Scientist: The target is a flavin reductase like domain-containing protein from Streptomyces.

Target sequence: MTTVDSDPRHPRYPGYPGYPGYVDASEYRTLMGGFPTGVVVVTTTGDDGTPYGLTCSSLSSVTVRPPTLQVSLMSTSKVLAAILGNQRFAVNLLHARAREAASVFASPVDRFARVPWRPTPRLGLPWLHRDAFAVAECRLARTLEIGDHTMLFGEVTAVDHADDVPLLYGRRQYSVWPGD

Starting minibinder: DEDEELVEEFEELLEELDEIEKEIEESDSGNKKELYEEFDDVADEASFVLEELGDKKALEEFKWYYIIGI

Co-folded model of the target and the binder:
Amino acid sequence: MTTVDSDPRHPRYPGYPGYPGYVDASEYRTLMGGFPTGVVVVTTTGDDGTPYGLTCSSLSSVTVRPPTLQVSLMSTSKVLAAILGNQRFAVNLLHARAREAASVFASPVDRFARVPWRPTPRLGLPWLHRDAFAVAECRLARTLEIGDHTMLFGEVTAVDHADDVPLLYGRRQYSVWPGD
Amino acid sequence: DEDEELVEEFEELLEELDEIEKEIEESDSGNKKELYEEFDDVADEASFVLEELGDKKALEEFKWYYIIGI
Repeated sequence: MTTVDSDPRHPRYPGYPGYPGYVDASEYRTLMGGFPTGVVVVTTTGDDGTPYGLTCSSLSSVTVRPPTLQVSLMSTSKVLAAILGNQRFAVNLLHARAREAASVFASPVDRFARVPWRPTPRLGLPWLHRDAFAVAECRLARTLEIGDHTMLFGEVTAVDHADDVPLLYGRRQYSVWPGD
Repeated sequence: DEDEELVEEFEELLEELDEIEKEIEESDSGNKKELYEEFDDVADEASFVLEELGDKKALEEFKWYYIIGI
């Protein structure tokens, strides 16, 4: 839009002959499906105390100065709406035995009725304490909307970490860290 | 039989997801929020159909392909 419109290498009109297109969505999904990740559940509360959460694979570290991570959520997500309202969220890093929790938080079901949880110590956010080997409590620093997703940048204000084996997903299957 | 009807319903929902994605690529930014919501609704419906079929592997692959892994 604004930056593309001003870039002399990118014509400003979709449909202009020679305008660089995008890869097909299916090819992009196939590309990213080949990249193995850990599995997280991003959680928050609404103003009325209602817990919200969804399964996500987009976690990455941004910087340690200050400690900052990012996750990307669909812009229509009720979890995102709740985070924008209260400016805080938790990232629950799932351990190898948490496949059910990962599935539940990607399903249109009563998620917090099916998975045990309790509030985090500092911000009171939903902590999947039986399924997560680690949790980070974050204050929302900024957002960036891209297409149908919104990137959330969270400054990490507290962590809890146990020694456990992480849950992995890649190659169209859940997996665990080999060995140990 | 009921499983065959559910499979046909699932396949129709997949086609609908593909059509919505094409509409998103072709539309201007003013329309896209409504299309994003429609995509989410259809994806949830497809998940319900796979859950009713009892095919856990297909359900997890669908969730990762269309919901989690993006």

Colleague: Every structure and outcome here comes from a prediction model, with no binding measured.

Scientist: The binder's Trp64, in helix 3, packs against target Val39, Ser57, Tyr169 and Tyr174, and hydrogen-bonds to Tyr174. Is predicted binding enhanced by W64K?

Colleague: No, greatly diminished, and the model cannot place the variant confidently. A flexible, charged lysine probably cannot replace a broad ring in this largely hydrophobic site.

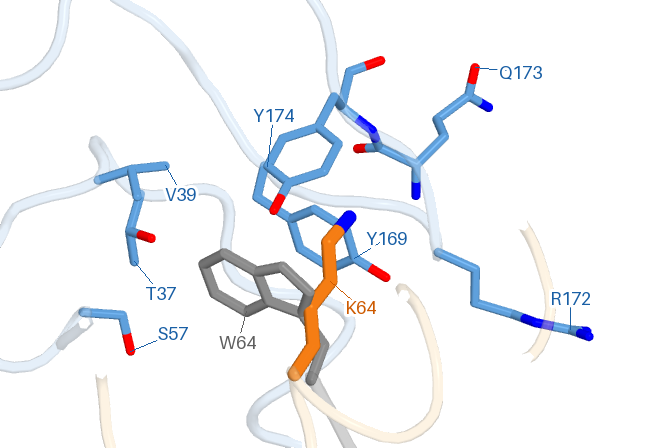
W64K laid onto the earlier pose near Val39, Ser57, Tyr169 and Tyr174, with the old side chain gray, the new one orange and target residues blue. Only one of the repeated predictions is pictured each time, with dashes for its possible hydrogen bonds; the text goes by what most predictions agree on, which may be fewer bonds.

Scientist: Further along helix 3, Tyr66 rests on target Arg29, while Ile68 packs against target Thr55, Cys56 and Ala106 and makes a backbone hydrogen bond to Ser57. Does Y66F with I68L improve predicted binding?

Colleague: No, it comes out worse, without a reliable pose. The tyrosine's hydroxyl or the isoleucine's branching may matter, but the pair doesn't tell us which.

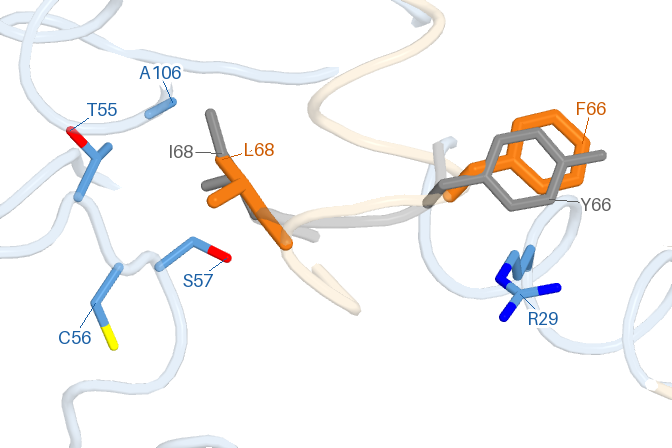
Y66F and I68L with target Arg29, Thr55, Cys56, Ser57 and Ala106.

Scientist: Phe39, in binder helix 2, only grazes target Arg29. Would F39A make the binder better?

Colleague: Probably not; it looks worse, and its placement is uncertain. So faint a contact hardly explains that. Perhaps the ring supports the binder's own fold.

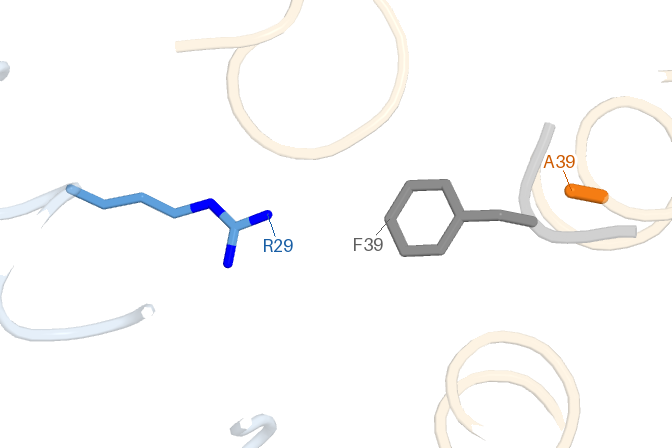
F39A beside target Arg29.

Scientist: Lys63, in helix 3, hydrogen-bonds to target Ser103 and Ser107 and packs against Ala106 and Ser107. What's your verdict on K63Q?

Colleague: Favourable; predicted binding goes up, and this becomes the working design. Glutamine keeps the hydrogen bonds and packs against Ser103 and Ala106, while binder Lys56 gains a salt bridge to target Glu100. A neutral amide may suit these serines better than a charge.

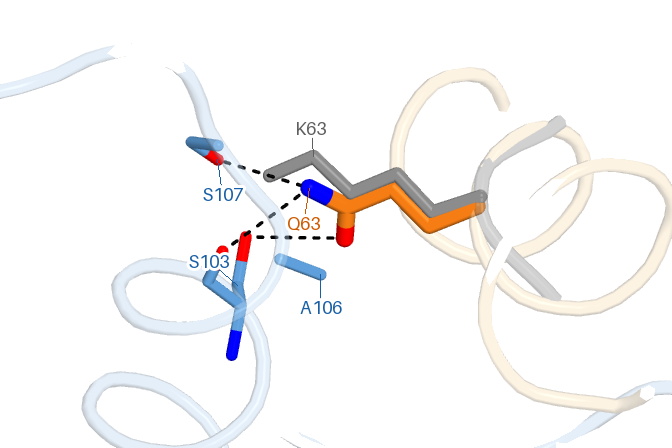
K63Q with target Ser103, Ala106 and Ser107.

Scientist: In the same helix, Glu60 forms a salt bridge with target Arg99 and leans on Tyr174, and Glu61 pairs with target Arg172. Good or bad for binding: E60N with E61P?

Colleague: Very bad, by prediction, with no dependable pose. Both charges disappear and proline may disrupt the helix, though their effects can't be separated.

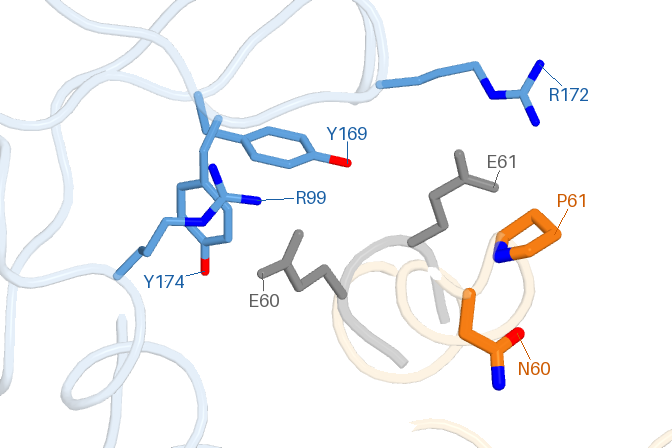
E60N and E61P laid onto the earlier pose near target Arg99, Arg172 and Tyr174.

Scientist: What would you expect from E61N alone, at that salt bridge with Arg172?

Colleague: Probably nothing, so the working design stays. Asparagine only brushes Arg172, which suggests the charge pair is dispensable in this design.

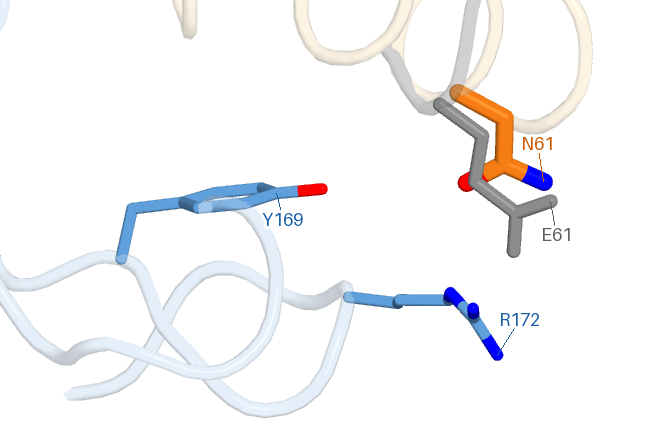
E61N near target Tyr169 and Arg172.

Scientist: Tyr65, in helix 3, lies against target Arg29 and hydrogen-bonds to it through the backbone. Is predicted binding enhanced by Y65E?

Colleague: No, essentially unaltered, and it isn't kept. The backbone bond survives and glutamate pairs with target Arg172, but binder Ile68 loses its bond to Ser57. Gains and losses may cancel, or this side chain may matter little.

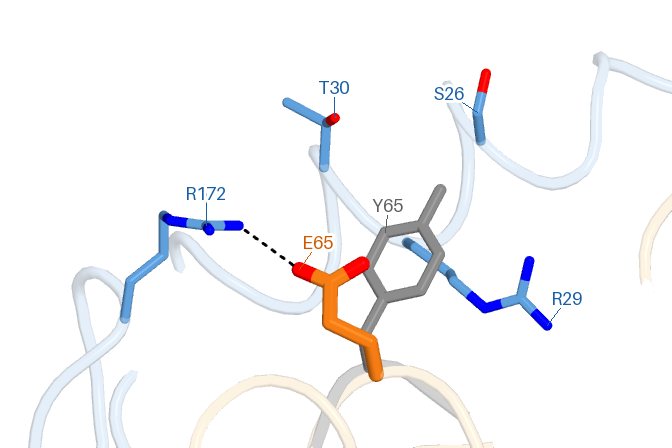
Y65E with target Arg29 and Arg172.

Scientist: Glu51, in helix 2, just reaches target Arg114. Does E51D make the binder bind better?

Colleague: No, modelled binding stays about the same, so we keep glutamate. The shorter aspartate has no lasting target contact, and there was apparently little to lose.

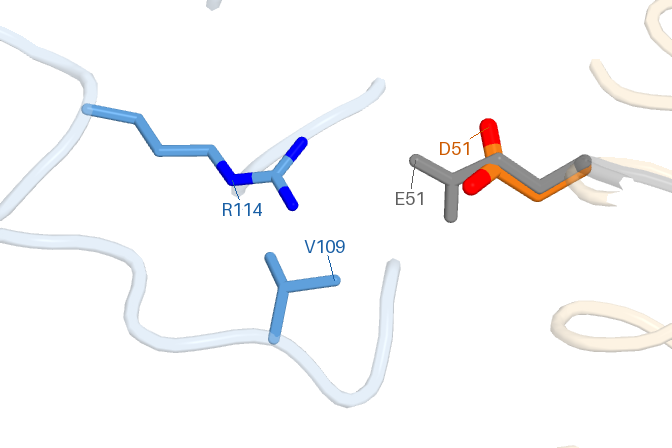
E51D near target Val109 and Arg114.

Scientist: Glu21, in helix 1, touches target Ala25 and forms a salt bridge with Arg29. Gln63 hydrogen-bonds to target Ser103 and Ser107. Would E21K with Q63M make the binder better?

Colleague: Probably not; it looks far worse, with no trustworthy pose. Lysine could repel Arg29, and methionine cannot reproduce the amide's hydrogen bonds. Either might contribute.

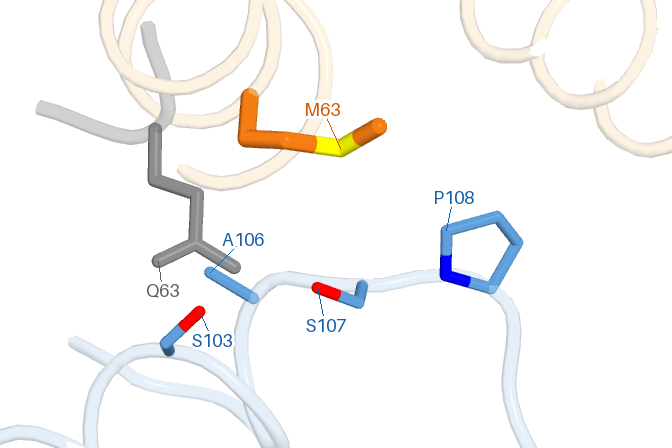
Q63M with target Ser103, Ala106 and Ser107.

Scientist: Back to binder Glu60, against target Arg99 and Tyr174. What verdict would you give E60D?

Colleague: Neutral; predicted binding is flat, and it isn't adopted. Aspartate keeps both the salt bridge and the packing, so a shorter acid seems sufficient.

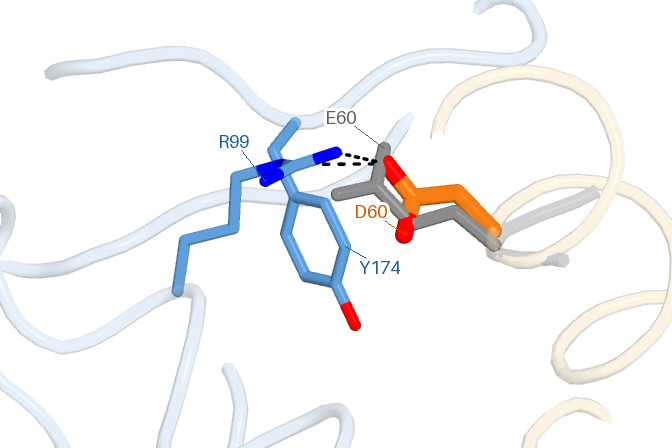
E60D with target Arg99 and Tyr174.

Scientist: Good or bad: E21K by itself, reversing the charge that faces target Arg29?

Colleague: Neither, in the prediction, and Glu21 stays. The binder takes a different pose, with lysine skimming target Met74 and Thr76, so the original interface may not tolerate it. Still, the earlier pair's large drop seems to require Q63M, alone or in combination.

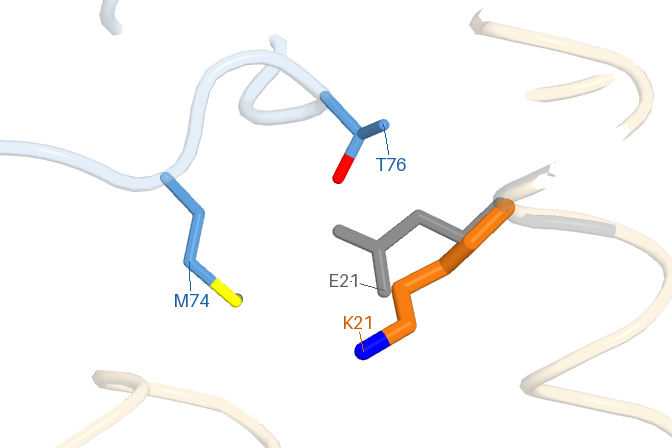
E21K near target Met74 and Thr76, with the old binder laid onto the new pose.

Scientist: In helix 2, Glu37 packs against target Thr76, and Ala43 has no consistent target contact. What would you expect E37Q with A43I to do to binding?

Colleague: Probably strengthen it, and both join the working design. Glutamine still packs against Thr76, isoleucine makes no stable target contact, and binder Asp40 loses its hydrogen bond to Thr76. Binder Ile68 gains a backbone-to-backbone bond with target Ser57. An indirect change in seating is possible, but neither mutation can be credited alone.

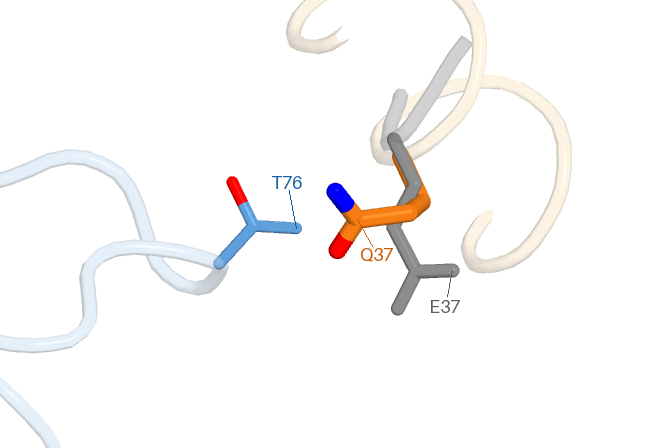
E37Q beside target Thr76.

Scientist: In this design, binder Glu51 hydrogen-bonds to target Ser107. Is predicted binding enhanced by E51I?

Colleague: Yes, enhanced, and it is carried forward. Isoleucine gives up that bond and lightly touches target Ser107, Pro108 and Val109. This fairly nonpolar loop may prefer a hydrophobic neighbour to either acid, though the contacts are slim evidence.

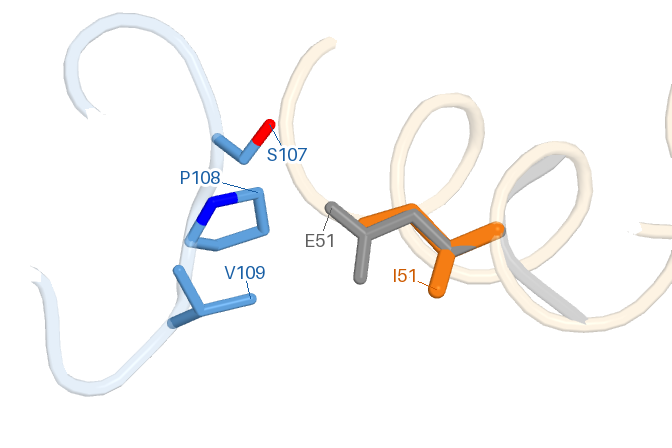
E51I with target Ser107, Pro108 and Val109.

Scientist: Also in helix 2, Phe39 grazes target Arg29 and Phe48 packs against target Pro108. Does F39Y with F48L improve binding?

Colleague: Yes, predicted binding goes up, and the working design takes both. Tyrosine keeps the ring and adds a hydrogen bond to Arg29, while leucine still covers Pro108. Binder Lys57 gains a bond to target Arg172's backbone, though salt bridges to target Arg99 and Glu145 disappear. Either mutation could be responsible.

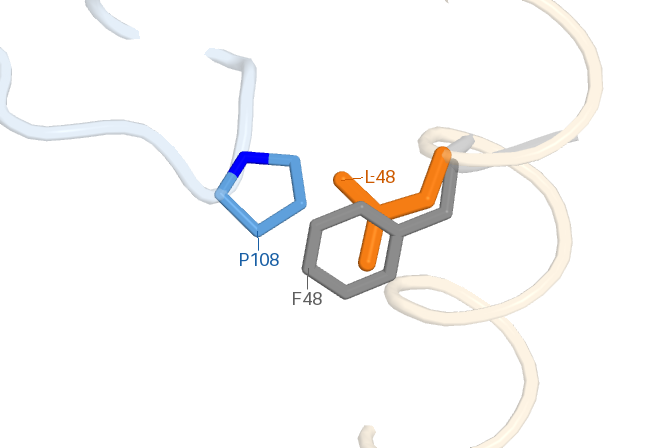
F48L against target Pro108.

Scientist: Next door, binder Ser47 also sits against target Pro108. Would S47H make the binder better?

Colleague: Probably not; it looks much worse. Histidine packs against Ser107 and Pro108, but binder Asp44 loses its packing on Pro108, and Glu60 its packing on Tyr169. The larger ring may wedge helix 2 out of position.

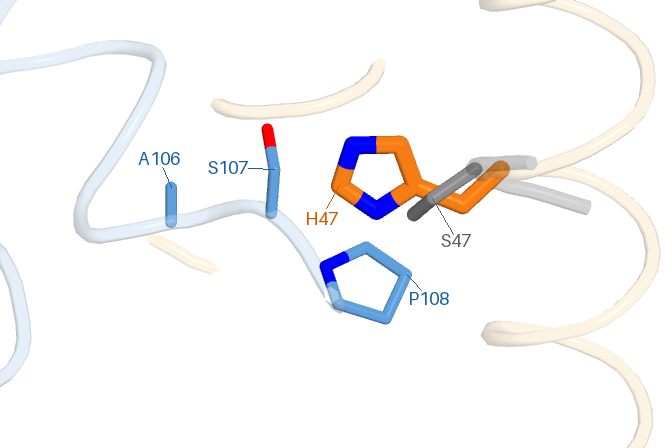
S47H with target Ala106, Ser107 and Pro108.

Scientist: Binder Glu61 still pairs with target Arg172. What's your verdict on E61A?

Colleague: Strongly unfavourable; predicted binding falls and the pose becomes uncertain. Asparagine was tolerated, so lost charge alone is an incomplete explanation. The site may need a polar group, or the design may have come to depend more on this bridge.

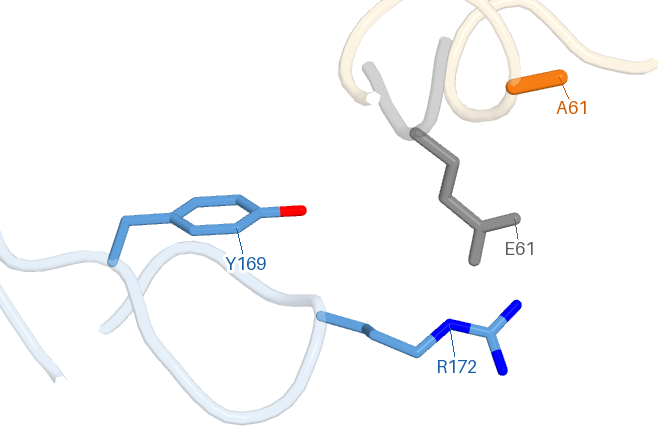
E61A laid onto the earlier pose near target Tyr169 and Arg172.

Scientist: Good or bad: Y65A, at the binder tyrosine that packs against target Arg29 and bonds to it through the backbone?

Colleague: Neither, as modelled, so tyrosine stays. The ring's packing goes but the backbone bond persists, as it did with glutamate. The main chain seems to be what counts here.

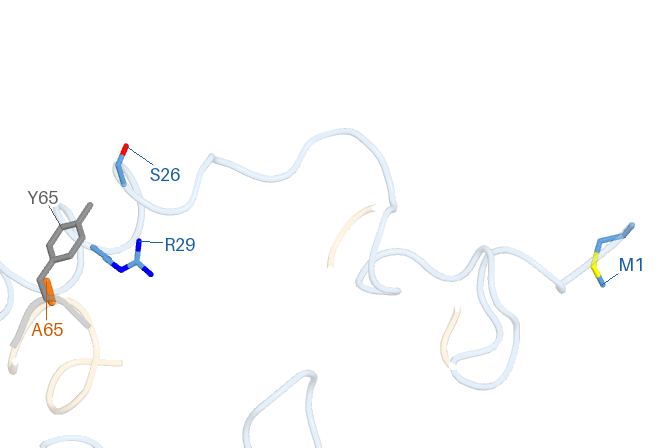
Y65A near target Ser26 and Arg29.

Scientist: Which design is best overall?

Colleague: The one carrying E37Q, F39Y, A43I, F48L, E51I and K63Q. It is predicted to bind far better than the start, with a confidently modelled interface.

Final sequence: DEDEELVEEFEELLEELDEIEKEIEESDSGNKKELYQEYDDVIDEASLVLIELGDKKALEEFQWYYIIGI

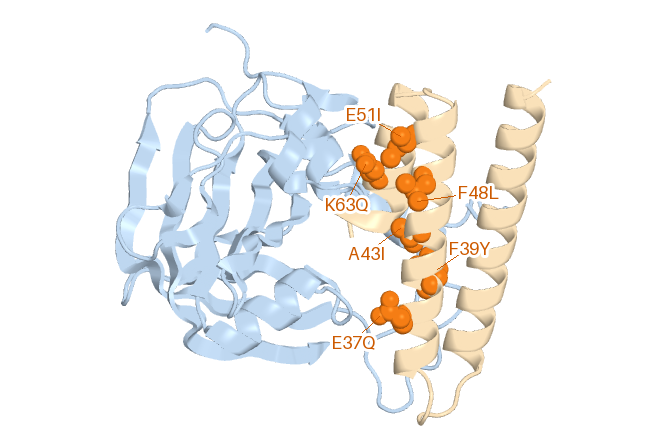
The final complex, with the target pale blue, the binder pale orange and the mutated side chains as orange spheres.

Scientist: So what does this target want from a binder?

Colleague: In helix 3, the predictions favour tryptophan at 64 against target Val39, Tyr169 and Tyr174, and glutamine at 63 for target Ser103 and Ser107. They favour a polar residue at 61 by target Arg172 and accept either acid at 60. Tyr66 and Ile68 are best retained, though they were only changed together, while 65 tolerates very different side chains.

In helix 2, they favour an aromatic at 39 near target Arg29 and, along the target's Pro108 loop, a small residue at 47 and hydrophobic ones at 48 and 51. Gln37 with Ile43, and Tyr39 with Leu48, are supported only as pairs.

They argue against lysine at 64, histidine at 47 and alanine at 39 or 61, and, less certainly, against proline at 61 and methionine at 63.